# Refining a minibinder against the antitoxin RelB

The target is the addiction module antitoxin RelB from Candidatus Peregrinibacteria.

Target sequence: MAFRSSAKRDLARIARPLRRTILAACRDVFDDWAIGKPLRGPLSGYRMHRAGVYRILYAVRESASIEIVAIGHRKDIYERVTK

Starting binder sequence: SKEEEALKNEYKILKKLLRKNAKTMTREEIINYIAFLKAIKKYLKGKSSSALFKLHRAADKLAKALKKAGNKKMLKVLEKVIPIIEKELEKLMQ

All structures and binding outcomes here come from prediction, not measurement.

## Candidate 1: H56D

In silico, H56D should lower affinity for the target. It replaces a ring in the binder's third helix with a short acidic side chain. Neither version has a reliable placement on the target, so contacts cannot explain the loss. The starting sequence remains the working design.

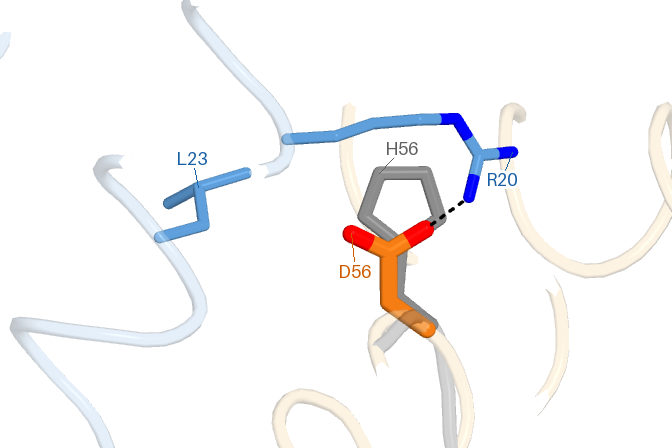
H56D near target Arg20 and Leu23, with the previous binder superimposed on the new pose (old side chain gray, new orange, target residues blue). Only one of the repeated predictions is pictured each time, with dashes for its possible hydrogen bonds; some don't hold up in repeat predictions, and the text doesn't count them.

## Candidate 2: S50V

Put simply, S50V is predicted to leave this binder sticking about as tightly as before. A small polar residue in helix 3 becomes branched and nonpolar, but the binding mode stays uncertain. The change is not kept.

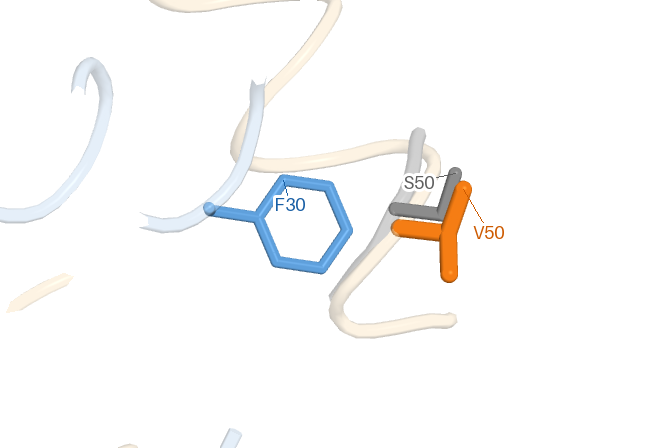
S50V beside target Phe30.

## Candidate 3: E86M

The short version for E86M: worse predicted binding. Methionine removes a negative charge from the binder's fourth helix and offers a flexible hydrophobic chain. Neither model is dependable enough to identify its partners.

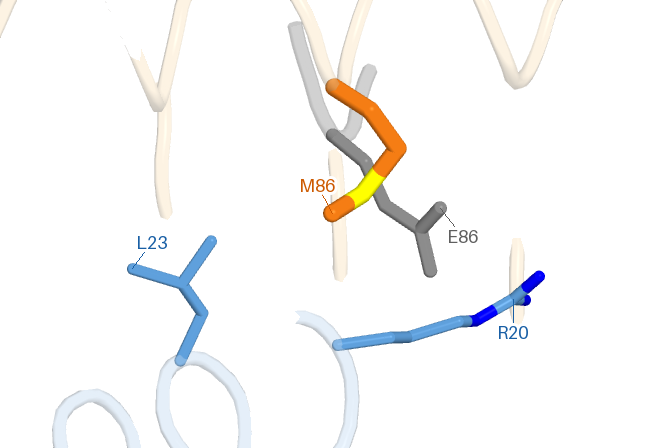
E86M with target Arg20 and Leu23.

## Candidate 4: E86R

Relative to the working design, E86R seems to disfavor complex formation in the model. This time the charge is reversed. Losing the acid may be what both changes have in common, though the complex is too uncertain to confirm this.

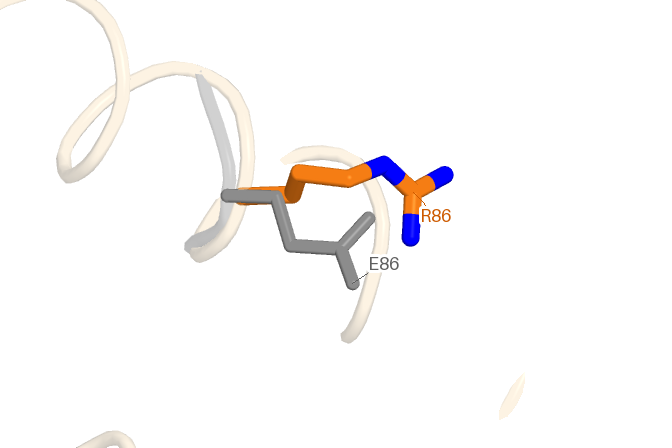
E86R, with the previous binder overlaid on the new pose and no target residue near enough to draw.

## Candidate 5: E86D

In silico, E86D should weaken binding. Aspartate keeps the charge but is one carbon shorter. Although there are no trustworthy contacts to compare, the result suggests that the reach of binder Glu86 matters.

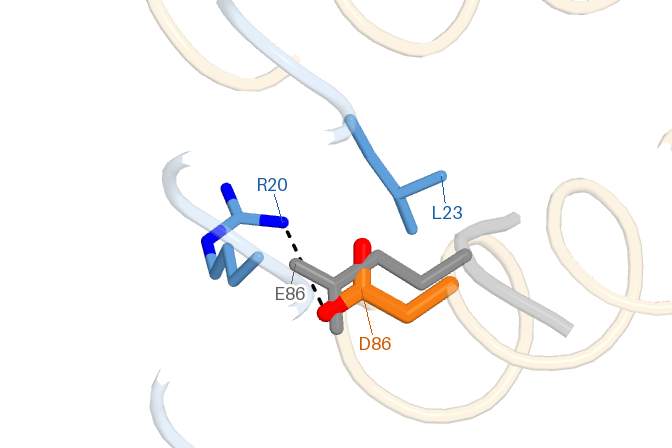
E86D with target Arg20 and Leu23.

## Candidate 6: D60K

Put simply, D60K is expected to make the binder stick less tightly. A short acid in helix 3 gives way to a long, positive side chain. The docking remains unresolved, leaving the cause open.

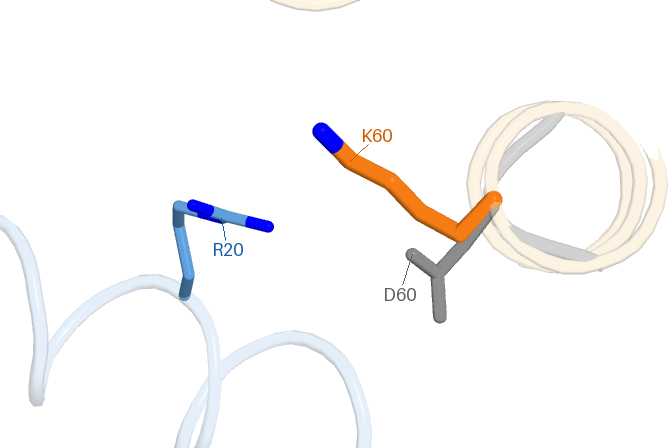
D60K near target Arg20, with the previous binder superimposed on the new pose.

## Candidate 7: E90R

The short version for E90R: likely worse binding, by prediction. Another acid, here in helix 4, becomes a base. The repeated penalty hints at a positively charged partner surface, although the models do not locate one reliably.

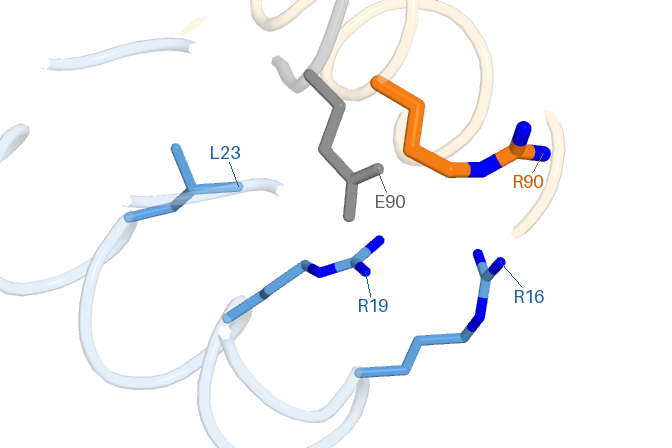
E90R with target Arg16, Arg19 and Leu23.

## Candidate 8: D60Y

Relative to the working design, D60Y is predicted to disfavor the complex. A neutral aromatic ring, like lysine before it, fares worse than binder Asp60. Lost charge or added bulk could explain both results, and the uncertain structures cannot separate the two.

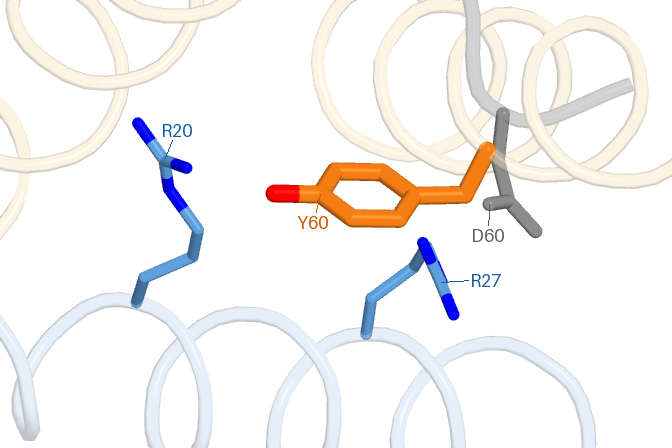
D60Y with target Arg20 and Arg27.

## Candidate 9: E86K

In silico, E86K should reduce affinity. Again no credible binding mode emerges. With neutral, basic and shorter acidic replacements all losing ground, binder position 86 appears to prefer glutamate's combination of length and charge.

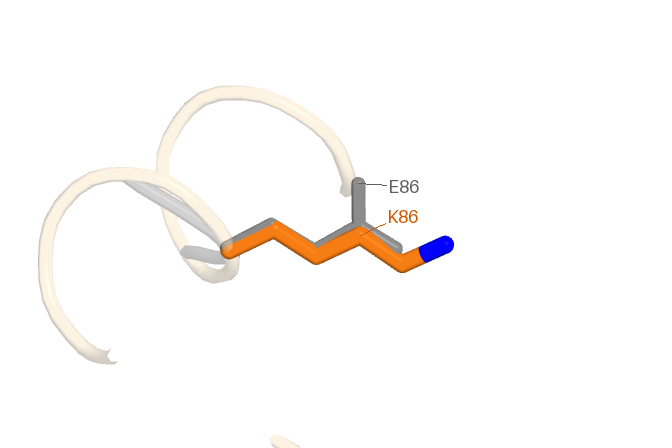
E86K, with the previous binder overlaid on the new pose and no target residue within drawing range.

## Candidate 10: H56Q

Put simply, H56Q loosens the binder's predicted hold. Glutamine can still form hydrogen bonds but, like aspartate, lacks histidine's flat ring. Shape may therefore matter, an inference made without dependable contacts.

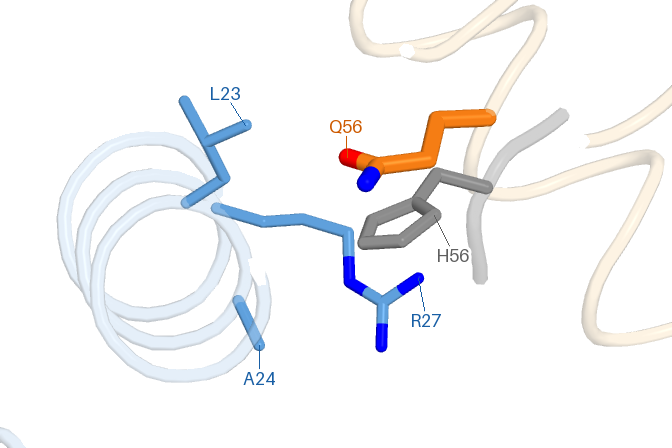
H56Q with target Leu23, Ala24 and Arg27.

## Candidate 11: R57H

The short version for R57H: weaker binding is expected. A long, positive side chain in binder helix 3 becomes a shorter, mostly neutral ring. Neither version docks convincingly, so the loss has no clear structural explanation.

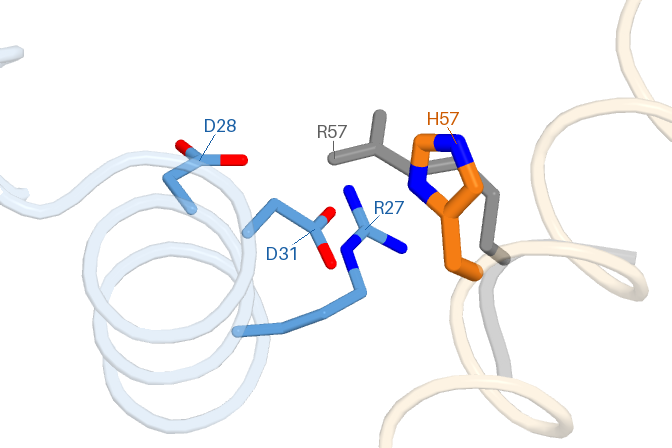
R57H with target Arg27, Asp28 and Asp31.

## Candidate 12: R57S

Relative to the working design, R57S seems to leave modelled complex formation essentially unaffected. Serine also removes the positive charge, so charge loss alone does not account for the histidine result. The placement stays doubtful, and the binder retains Arg57.

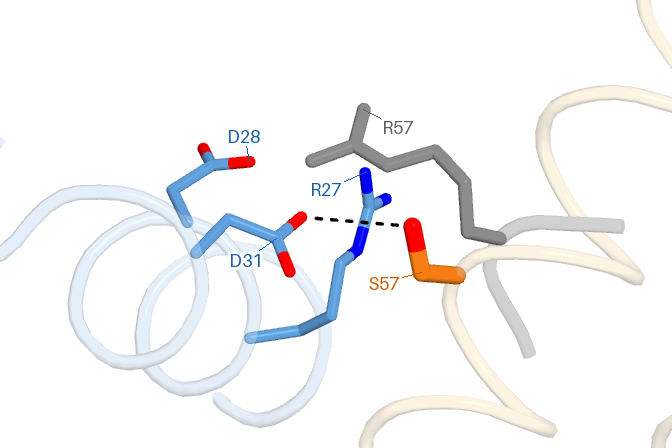
R57S with target Arg27, Asp28 and Asp31.

## Candidate 13: M93Q

In silico, M93Q should lower affinity. Near the end of binder helix 4, a polar amide replaces a hydrophobic chain of similar size. Nonpolar surface may be useful here, but no firm contacts show why. The working design is still the starting sequence.

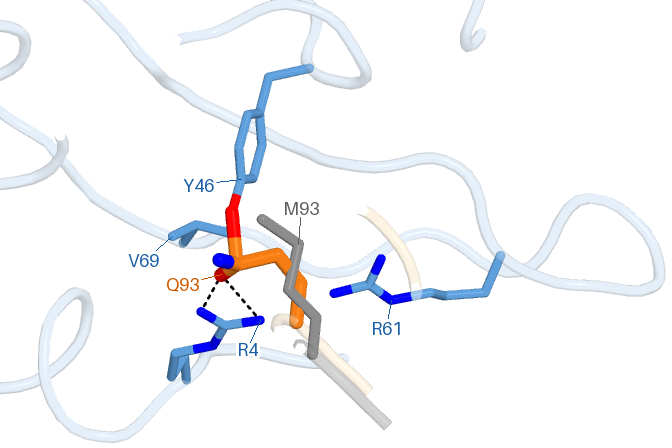
M93Q with target Arg4, Tyr46, Arg61 and Val69, the previous binder superimposed on the new pose.

## Candidate 14: F53W

Put simply, F53W is predicted to make the binder stick far more tightly. With Phe53 it has no reliable placement, whereas with Trp53 it adopts a defined one. From helix 3, the tryptophan rests against target Met1 and Phe3 in a loop, and against Leu23, Cys26, Arg27 and Phe30 along a helix.

This patch is largely hydrophobic, and even arginine offers a nonpolar stem. The larger indole ring plausibly fills it more completely than a phenyl ring, anchoring the binder. F53W enters the working design.

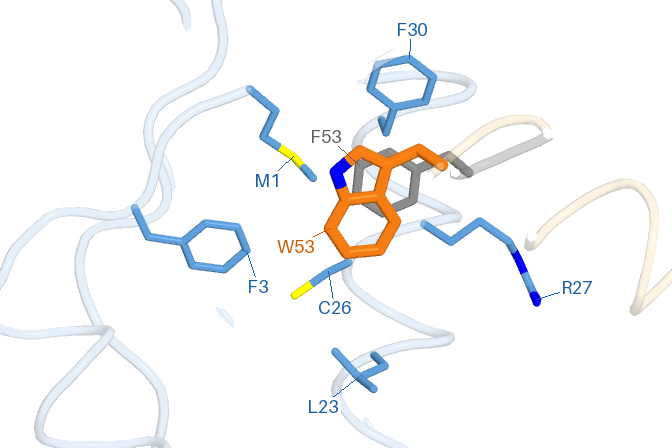
F53W among target Met1, Phe3, Leu23, Cys26, Arg27 and Phe30.

## Candidate 15: R57F

The short version for R57F: much worse predicted binding. In the working design, binder Arg57 forms salt bridges with target Asp28 and Asp31, and lies against target Arg27 despite their like charges. Phenylalanine cannot make those bridges, and the defined binding mode disappears.

The bridges probably help hold the complex together, although an ill-fitting ring could also contribute, as histidine also fares poorly. Serine's neutral result comes from a binder without Trp53, which may have little organized interface to lose. Arg57 stays.

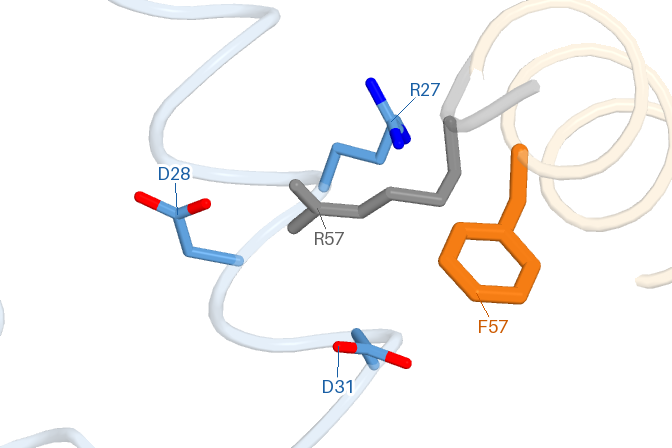
R57F with target Arg27, Asp28 and Asp31.

## Candidate 16: M93F

Relative to the working design, M93F seems to favor complex formation in the model. Binder Met93 touches target Phe3, Leu11 and Leu23. Phe93 keeps these partners and also reaches target Lys8, while elsewhere binder Lys54 loses contact with target Phe30.

A broad, rigid ring likely covers this mostly nonpolar surface better than methionine, which also fits the earlier setback with polar glutamine. M93F joins F53W in the working design.

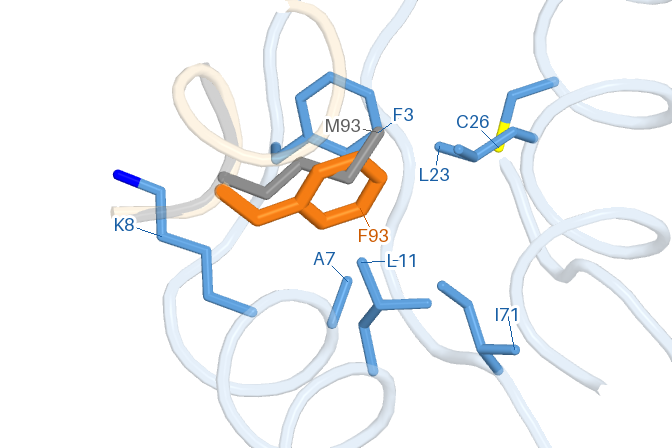
M93F among target Phe3, Ala7, Lys8, Leu11, Leu23, Cys26 and Ile71.

## Candidate 17: H56D

In silico, H56D should sharply lower the affinity of the updated working design. Binder His56 lies against target Ala24 and Arg27 and hydrogen-bonds to the latter. Asp56 still touches Arg27 and forms a salt bridge with it, but loses Ala24. Binder Glu86 also loses its contact with target Leu23.

A new salt bridge is thus no guarantee of improvement. Target Arg27 already pairs with binder Asp60, so another acid may add too little to repay the lost packing. A role for the ring also fits the earlier H56D and H56Q results. His56 stays.

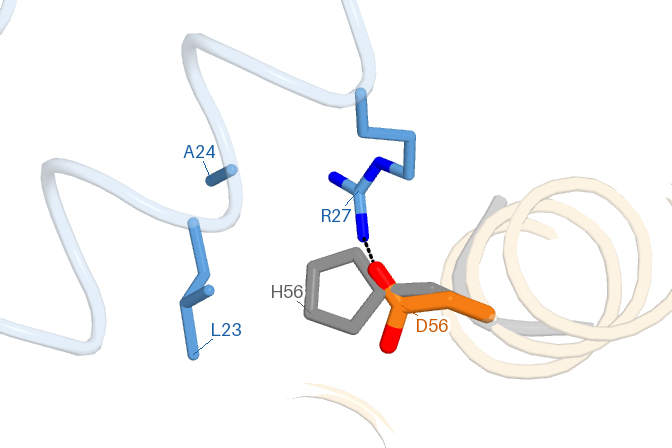
H56D with target Leu23, Ala24 and Arg27.

## What the target wants from a binder

The best design carries F53W/M93F. It has a confidently modelled interface and is predicted to bind far better than the starting sequence.

Final binder sequence: SKEEEALKNEYKILKKLLRKNAKTMTREEIINYIAFLKAIKKYLKGKSSSALWKLHRAADKLAKALKKAGNKKMLKVLEKVIPIIEKELEKLFQ

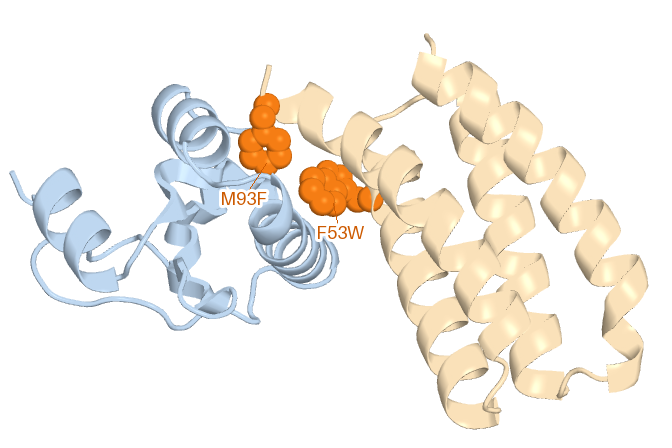
The final complex, with the target pale blue, the binder pale orange and the F53W/M93F side chains as orange spheres.

The predictions favor aromatic side chains on the hydrophobic surface around target Phe3 and Leu23. Tryptophan at binder position 53 brings the largest gain, and phenylalanine at 93 adds to it. Binder Leu89 also touches target Leu23, though its contribution is untested. Binder Ser50 meets target Phe30, and valine there makes little difference in the starting design.

Around these anchors, the models favor complementary charges. Binder Asp60 pairs with target Arg27, binder Glu86 with target Arg20, and binder Glu90 with target Arg16 and Arg19. Binder Arg57 answers target Asp28 and Asp31, while binder His56 supplies both packing and a hydrogen bond.

The predictions argue against removing or reversing those acidic charges, shortening Glu86, placing an aromatic ring at 57, trading His56 for aspartate or glutamine, and putting glutamine at 93. Many of these warnings come from candidates with uncertain placement, so the firmest are to keep His56 and Arg57 beside the Trp53 anchor.